An aspartate completes the histidine-proline-aspartate motif that is the signature of a J domain, and it sits in the middle of the site explored here. The target is a J domain-containing protein, possibly just one domain of it, and the binder is an antibody Fv. Every structure and every effect on binding below comes from a prediction model, with nothing measured in a lab.

The target sequence: MNYYDILGVDENADSESIKKAYKKLAKKHHPDLNPENVKSSEEHFKKINEAYHVLIDDKEREKYDQFGSEYIPRKAPQWQATNVWTGTWDYIR

The starting antibody: VH: EVQLVESGGGVVQPGGSLRLSCVASGFNLLFNAINWVRQAPGKGLEWVAFVIPLIEVIYYAESVRGRFTISRDDSKNTVFLQMDSLRPEDTAIYYCAKNTIMRTPYNSVPLIYHWGQGTLVTVSS VL: QSALTQPASVSGSPGQSITISCTGTSSNIGGNNYVSWYRQHPGEAPKAIIFDVSSRPSGISNRFSGSKFGNTASLTISGLQAEDEADYYCAALANKVEWLFGGGTKVTVL

A model of the two together, with the target as the first chain:
Amino acid sequence: MNYYDILGVDENADSESIKKAYKKLAKKHHPDLNPENVKSSEEHFKKINEAYHVLIDDKEREKYDQFGSEYIPRKAPQWQATNVWTGTWDYIR
Amino acid sequence: EVQLVESGGGVVQPGGSLRLSCVASGFNLLFNAINWVRQAPGKGLEWVAFVIPLIEVIYYAESVRGRFTISRDDSKNTVFLQMDSLRPEDTAIYYCAKNTIMRTPYNSVPLIYHWGQGTLVTVSS
Amino acid sequence: QSALTQPASVSGSPGQSITISCTGTSSNIGGNNYVSWYRQHPGEAPKAIIFDVSSRPSGISNRFSGSKFGNTASLTISGLQAEDEADYYCAALANKVEWLFGGGTKVTVL
């Protein structure tokens, strides 16, 4: 499933369409908005953020379109879970 | 490192206005859940507001709804709390605080984990 | 009036254990496990010491433990030390994003 499929947009979608699709999916899947389903929401949200991060940046999108499955994102998503714990059930991702 | 710095507190008369700033570093504010939490002198903590800036999701506590408004400046990685029609009971230290998803082997849960130093707002005649 | 009820103060001697209660309702503490505890030393911002009822963030001593039964959460501080003298707040997630705080408990080390 490619980044366009993840956002549910056409491969020719403009930035406004990409932003609208992202906001709709983010409201649905943002972990802080889905406390009853945090783990599943976080997994979806990471995928959505990676797709958005690449497709909204013209330079990264051009690389993605050119290299397809071999594309390696230049930046990490701007949201991530962080925690540091010294026991068995609270750890850094 | 994640840091949050509040500013803009001061002394105002009842009915006045103030705008607080929360400047973030070490992360992009746009994608993250930010809370405003206040603490009246000698009192406990009170949640005031929640925002996820990029997707424009905003919630306010009933005690401030209609009087406080959140806005942002993306170029400065900053969230603002515009406080209008201030009352003496709004006197407090105002904290800006970031949610973090905390992980265990069995759960992933939200937590207000990173806190700024706070900024004092005093509403008095 | 706080949505979550805590005792106003609790005291103990060095080396003893103390327990702070936090009572809410089935719609918050009783309804999910998103209970957290914060410690606040004078002049400082709150610091999370317990989350998800009983988990500790990295760097928090195992002298701090948490539990929940019904609508009441508890924080236990074992091996009480002078630096444990602070205000302690419980918190629970109630309406997707809204955190309800307890009124706070002042811990005094005798």

Residues are numbered sequentially along each chain. At the outset, heavy-chain N99 hydrogen bonds to that aspartate, target D32. CDR-H2 lies against the target helix running from Y22 to K27 and against H30 and L33, CDR-H3 reaches P31, V38 and E42, and the light chain gathers around P35. Each step is compared with the current lead, initially this starting design.

Do heavy-chain N32Q and I101M, together with light-chain Y34H, improve predicted binding? Yes, they do. In CDR-H3, M101 keeps the isoleucine's contacts with target P31 and V38 and also reaches D32, as a longer, more flexible side chain can. In CDR-L1, H34 packs on target P35 and bonds to its backbone just as the tyrosine did, while adding a hydrogen bond to E36. In CDR-H1, Q32 grazes target V84 and W89, where the asparagine had no steady contact. The credit cannot be divided among the three, and all go into the new lead.

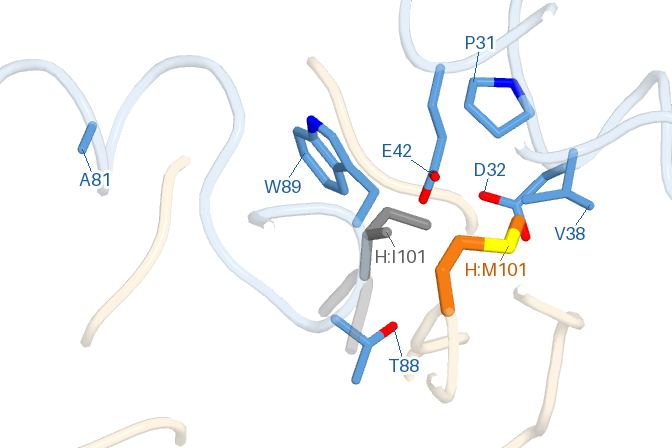
Heavy-chain I101M near target P31, D32 and V38, with the old side chain in gray, the new one in orange and target residues in blue. The close-ups each come from a single predicted structure, whose polar contacts are dashed; the text counts only contacts that most of the models share.

Is the antibody predicted to be a worse binder with heavy-chain R103G and S108G plus light-chain V97I? Yes, much worse, and the model cannot place it with confidence. In the current lead, S108 rests on target V38, R103 has no steady partner, and V97 only brushes target D32 and L33. Two glycines may make CDR-H3 too floppy, though the light-chain mutation could also contribute.

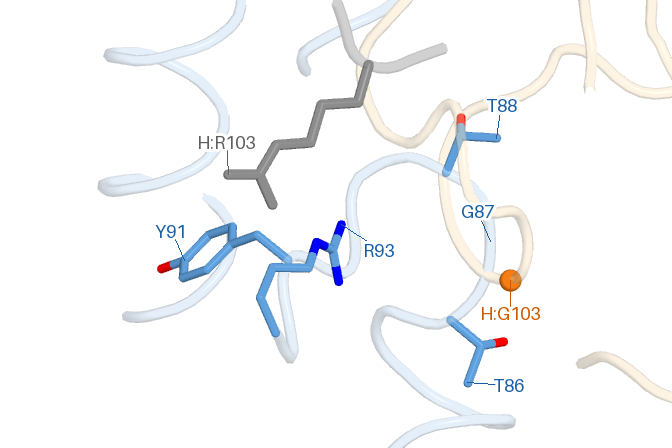
Heavy-chain R103G laid onto the earlier design's pose, near target T86, G87, T88 and Y91.

What does heavy-chain N99S do to predicted binding strength? It lowers it sharply. The asparagine in CDR-H3 packs against target D32 and hydrogen bonds to it, whereas serine hardly makes contact, probably because it is too short. The antibody shifts, and new contacts from heavy-chain K98 and T100 to target D90 do not make up the loss.

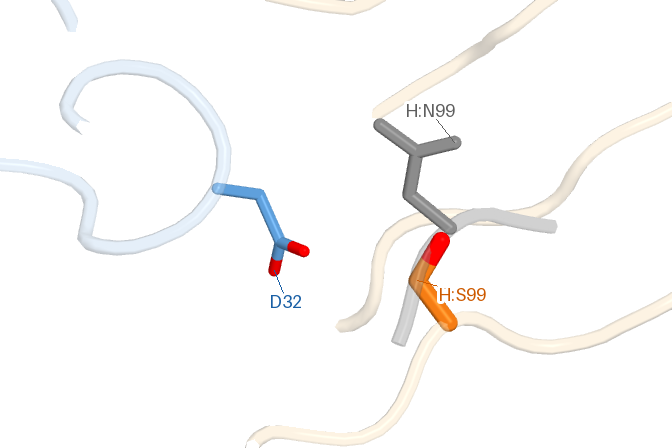
Heavy-chain N99S beside target D32.

Is light-chain L93Y predicted to be beneficial, detrimental or neutral? Strongly detrimental. This CDR-L3 position packs on target P35 with either residue, and tyrosine even adds a hydrogen bond to the backbone of D32. However, light-chain H34 loses its bond to target E36. The larger ring may disturb the arrangement around P35, so an extra hydrogen bond is no guarantee of progress.

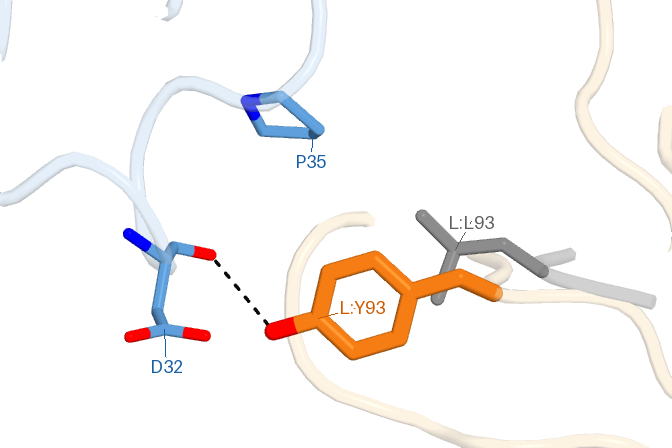
Light-chain L93Y with target D32 and P35.

Does the heavy-chain trio F50K, M102W and R103T bind better than the current lead in the model? No, binding falls steeply and no reliable pose emerges. M102 and R103, both in CDR-H3, have no steady target contacts to lose, but F50 in CDR-H2 packs on target L33. A charged lysine against that leucine is a plausible culprit, although this step cannot single it out.

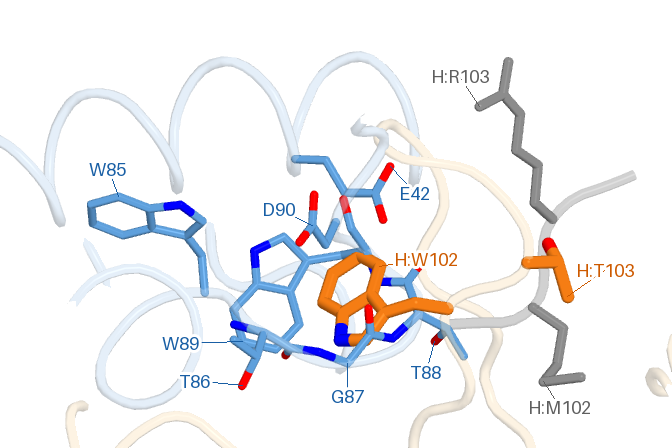
Heavy-chain M102W and R103T laid onto the earlier design's pose, near target E42 and W85 through D90.

Does heavy-chain S108K make for a worse predicted binder? No, it binds about the same. Lysine keeps the serine's contact with target V38 and extends to E42, forming a salt bridge. The pose shifts, and heavy-chain F31 picks up target Y91. Exposed salt bridges often earn little because both charges are already comfortable in water, which may be the case here. The lead keeps its serine.

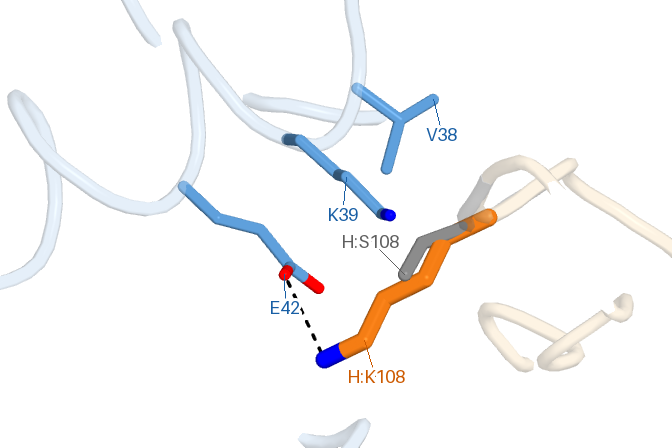
Heavy-chain S108K with target V38, K39 and E42.

How do heavy-chain L54W, N99R and P105W affect expected binding strength? It drops a long way. Locally, things look attractive: W54 in CDR-H2 adds target Y52 to the leucine's contact with Y22, and R99 forms a salt bridge with D32 and a hydrogen bond to its backbone. Position 105 has no steady contact before or after. Yet the antibody moves, heavy-chain F31 loses its backbone bond to target H30, and M101 comes off P31. The added bulk may push it off the motif, though no single mutation can be blamed.

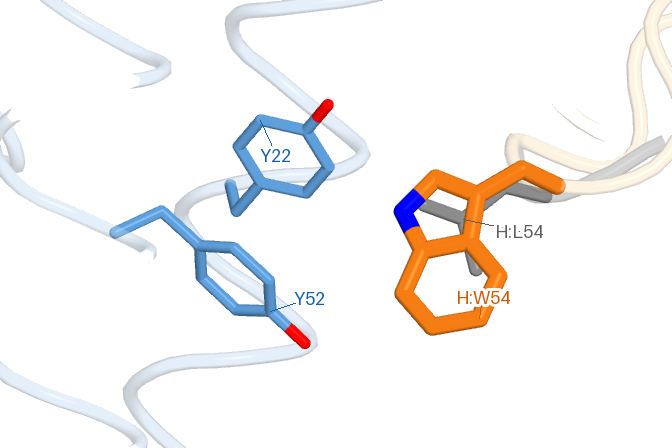
Heavy-chain L54W beside target Y22 and Y52.

Which word fits heavy-chain I52T in the prediction: beneficial, detrimental or neutral? Detrimental, and severely so, leaving no trustworthy pose. The CDR-H2 isoleucine packs against target H30 and L33. Threonine keeps the branched shape but is smaller and polar, so it probably covers that patch poorly.

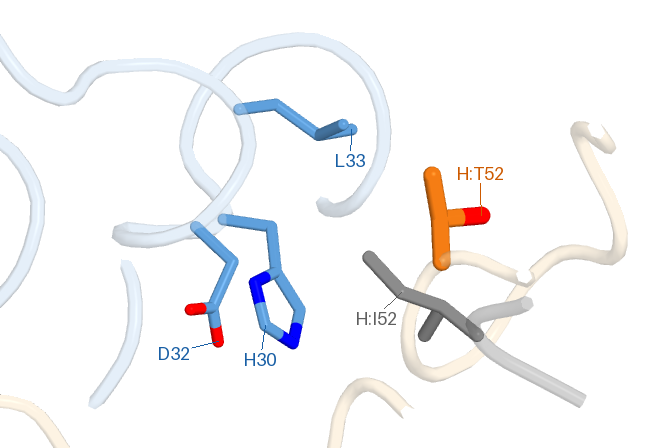
Heavy-chain I52T laid onto the earlier design's pose, with target H30, D32 and L33.

Does heavy-chain I52M improve modelled binding? No, it declines drastically, and again the placement is uncertain. Methionine is hydrophobic but unbranched and flexible. Taken with the threonine result, this suggests that the spot against target H30 and L33 needs both isoleucine's shape and its nonpolar surface.

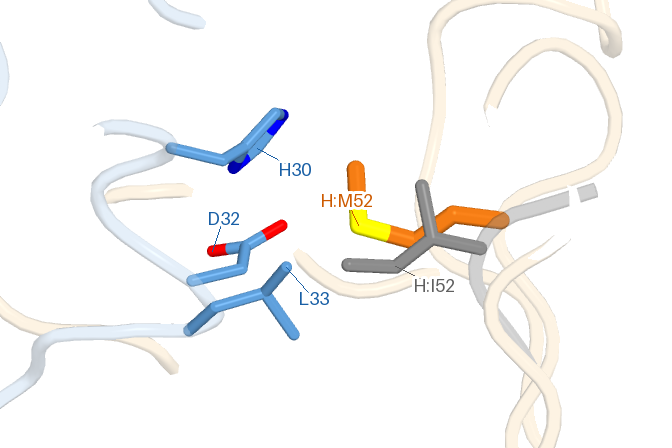
Heavy-chain I52M near target H30, D32 and L33.

Is the binder expected to be worse after heavy-chain T100P? Yes, far worse. Neither residue touches the target steadily, but proline restricts the backbone and sits here between N99 and M101, so it probably reshapes CDR-H3. The pose changes, and M101 loses target P31, D32 and V38. Further along the loop, T104 bonds to target E42, P105 meets W79 and Y106 meets F45, without compensating.

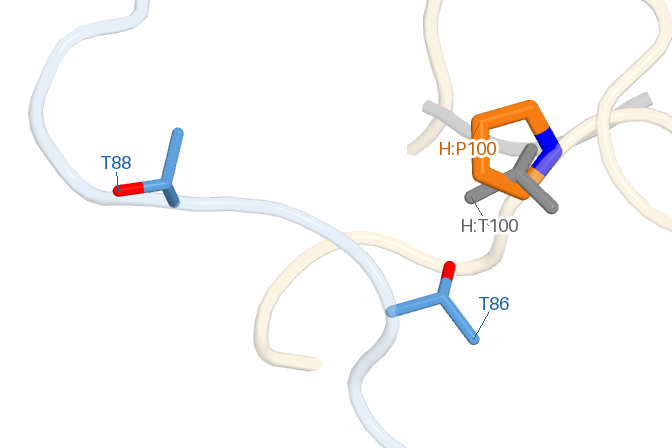
Heavy-chain T100P near target T86 and T88.

What is the impact of heavy-chain P110I on computed binding strength? It increases. The CDR-H3 proline touches target P35, while isoleucine packs against P31, D32 and V38. As the pose adjusts, heavy-chain M101 trades target D32 for E42. The branched hydrophobic side chain seems to fill the space between the motif and V38 more fully, and the light chain still covers P35. This becomes the current lead.

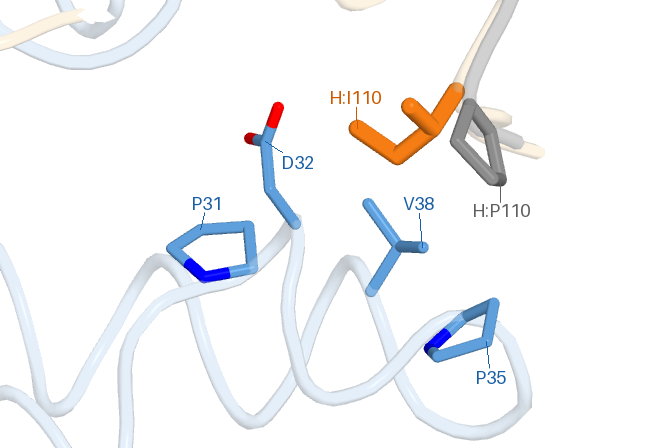
Heavy-chain P110I among target P31, D32, P35 and V38.

Does the model find heavy-chain F31N beneficial, detrimental or neutral? Beneficial. In the current lead, this CDR-H1 phenylalanine only skims target H30 and V84. With asparagine the pose shifts, and the residue hydrogen bonds to target Y22 and N49, with a backbone bond to H30 as well. A small amide that can both donate and accept hydrogen bonds appears to suit these polar neighbors better than a loosely held ring. F31N joins the lead.

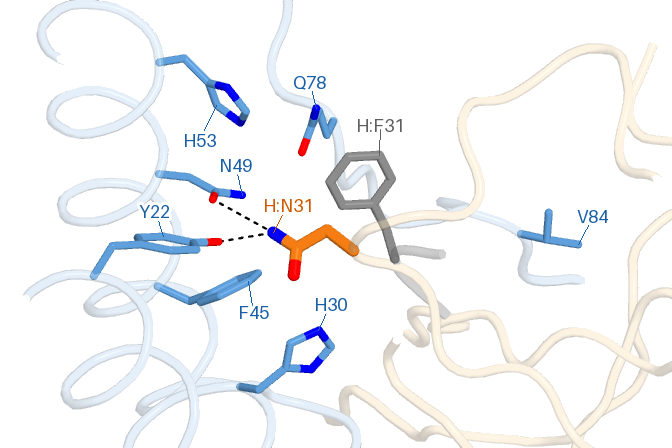
Heavy-chain F31N with target Y22, H30 and N49.

Compared with the current lead, does heavy-chain F50I improve predicted binding? No, it declines. Phenylalanine packs on target L33, but isoleucine finds no steady contact. The pose shifts, and heavy-chain I55 exchanges target K23 for H30. Being hydrophobic is apparently not enough here, and the ring's reach probably matters.

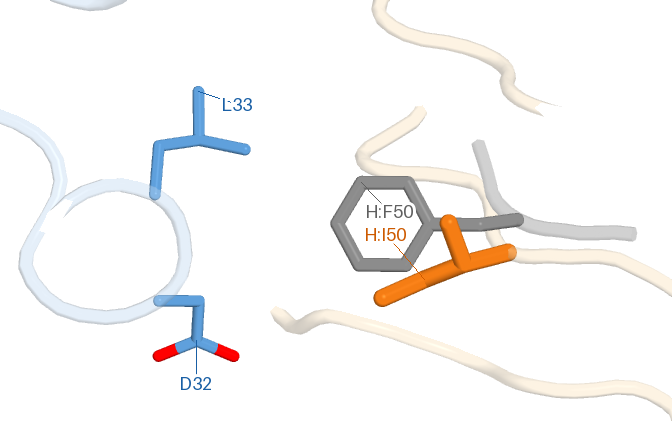
Heavy-chain F50I near target D32 and L33.

Does light-chain R56P leave the antibody a worse binder in the model? No, it is on a par. The CDR-L2 arginine just brushes target T88. With proline, the backbone hydrogen bonds to the backbone of target G87, and heavy-chain T100 and Y113 pack on V84. These contacts with the target's C-terminal stretch seem to count for little, and the mutation is not kept.

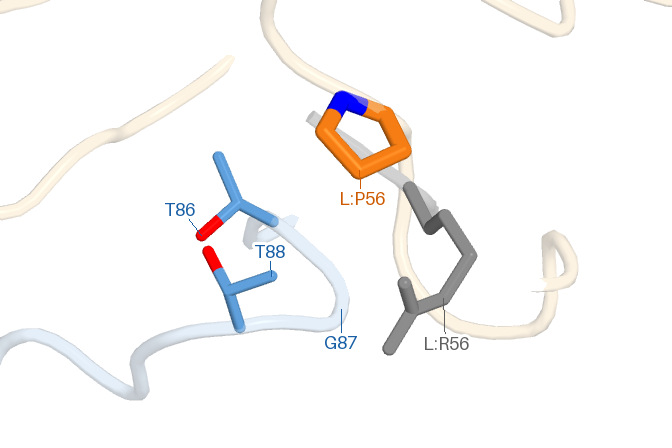
Light-chain R56P beside target T86, G87 and T88.

What happens to predicted binding strength with heavy-chain P105D, S108Y and I110P? It decreases. Position 105 still has no steady contact, and Y108 adds target K39 to V38. Restoring proline at 110 gives up target P31, D32 and V38 for P35. In the shifted pose, heavy-chain M101 moves from E42 back to D32 and I55 gains H30. R103, which in the current lead pairs with target E42 while lying close to the like-charged K46, leaves both. Undoing P110I is a likely cause, given its earlier benefit alone, but the other mutations may share responsibility.

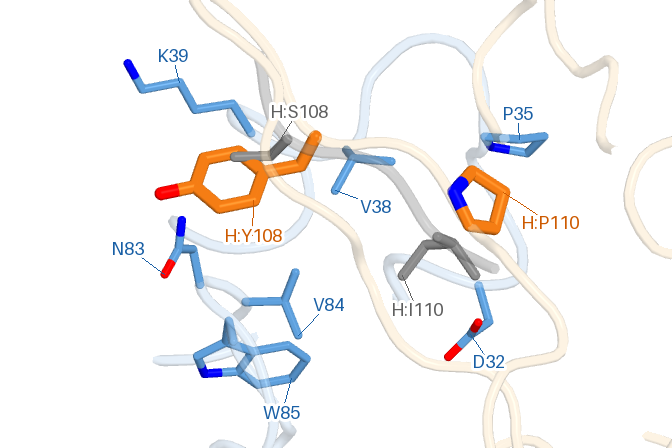
Heavy-chain S108Y and I110P with target D32, P35, V38 and K39.

Is heavy-chain F50N beneficial, detrimental or neutral for expected binding? Heavily detrimental. Asparagine loses the packing on target L33, and light-chain K96 also comes away from P35. The penalty is larger than for isoleucine, which suggests that this position needs nonpolar character as well as size.

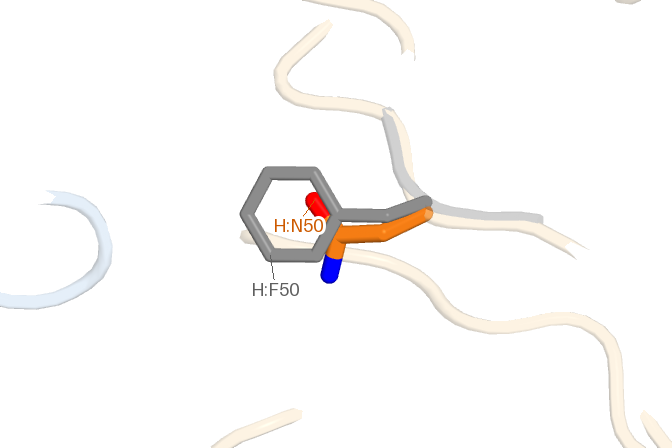
Heavy-chain F50N, with the old binder laid onto the new pose and no target residue close enough to draw.

Does light-chain R56K improve on the current lead's predicted binding? No, the two are about level. Lysine keeps the positive charge and loses the faint touch on target T88. Since proline is also tolerated, this side chain appears to contribute little, and the arginine stays.

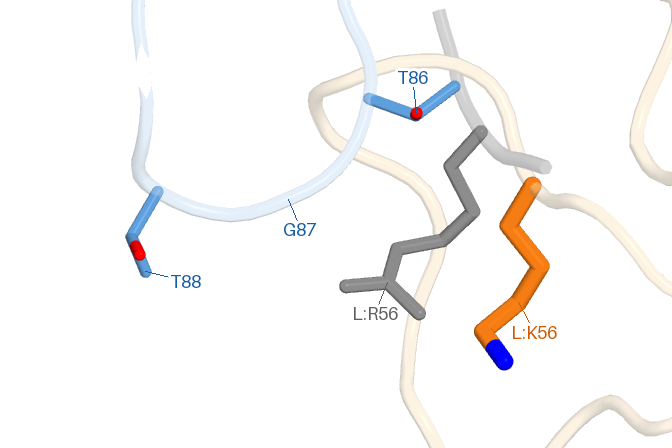
Light-chain R56K near target T86, G87 and T88.

The best design overall carries heavy-chain F31N, N32Q, I101M and P110I, plus light-chain Y34H. It is predicted to bind far better than the starting antibody, and its interface is modelled with confidence.

Its sequence: VH: EVQLVESGGGVVQPGGSLRLSCVASGFNLLNQAINWVRQAPGKGLEWVAFVIPLIEVIYYAESVRGRFTISRDDSKNTVFLQMDSLRPEDTAIYYCAKNTMMRTPYNSVILIYHWGQGTLVTVSS VL: QSALTQPASVSGSPGQSITISCTGTSSNIGGNNHVSWYRQHPGEAPKAIIFDVSSRPSGISNRFSGSKFGNTASLTISGLQAEDEADYYCAALANKVEWLFGGGTKVTVL

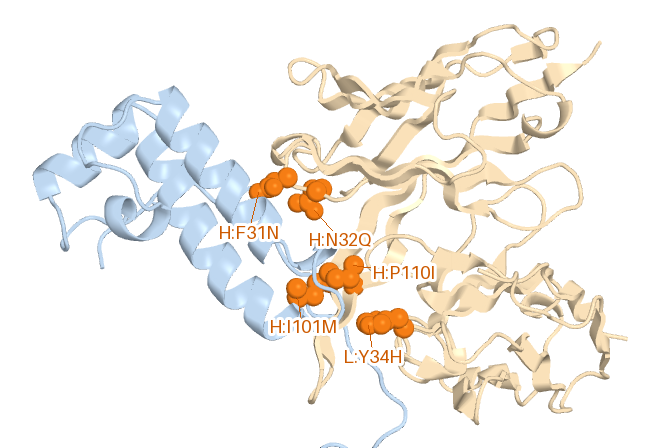
The whole final complex, with the target in pale blue, the binder in pale orange and side chains that differ from the start as orange spheres.

So what does this target want from a binder? The predictions favor a close fit around its H30, P31, D32 and L33. On the heavy chain, that means asparagine at 99 to hydrogen bond with D32, phenylalanine at 50 and isoleucine at 52 to cover L33 and H30, and a branched hydrophobic residue at 110 against P31, D32 and V38. Heavy-chain 31 does better as a small amide that bonds to target Y22 and N49. Methionine at heavy-chain 101 and histidine at light-chain 34 belong to the favored arrangement, though neither was tested alone. Around these, CDR-H2 lies along the target's Y22 to K27 helix, while light-chain H34, L93 and K96 enclose P35.

The predictions disfavor smaller or polar residues at heavy-chain 50, even modest departures from isoleucine at 52, serine at 99, proline at 100 and tyrosine at light-chain 93. Light-chain 56 tolerates change, as heavy-chain 108 does for lysine, but with no expected gain. Above all, they favor keeping the grip on the motif, since new contacts elsewhere do not repay its loss in any of these steps.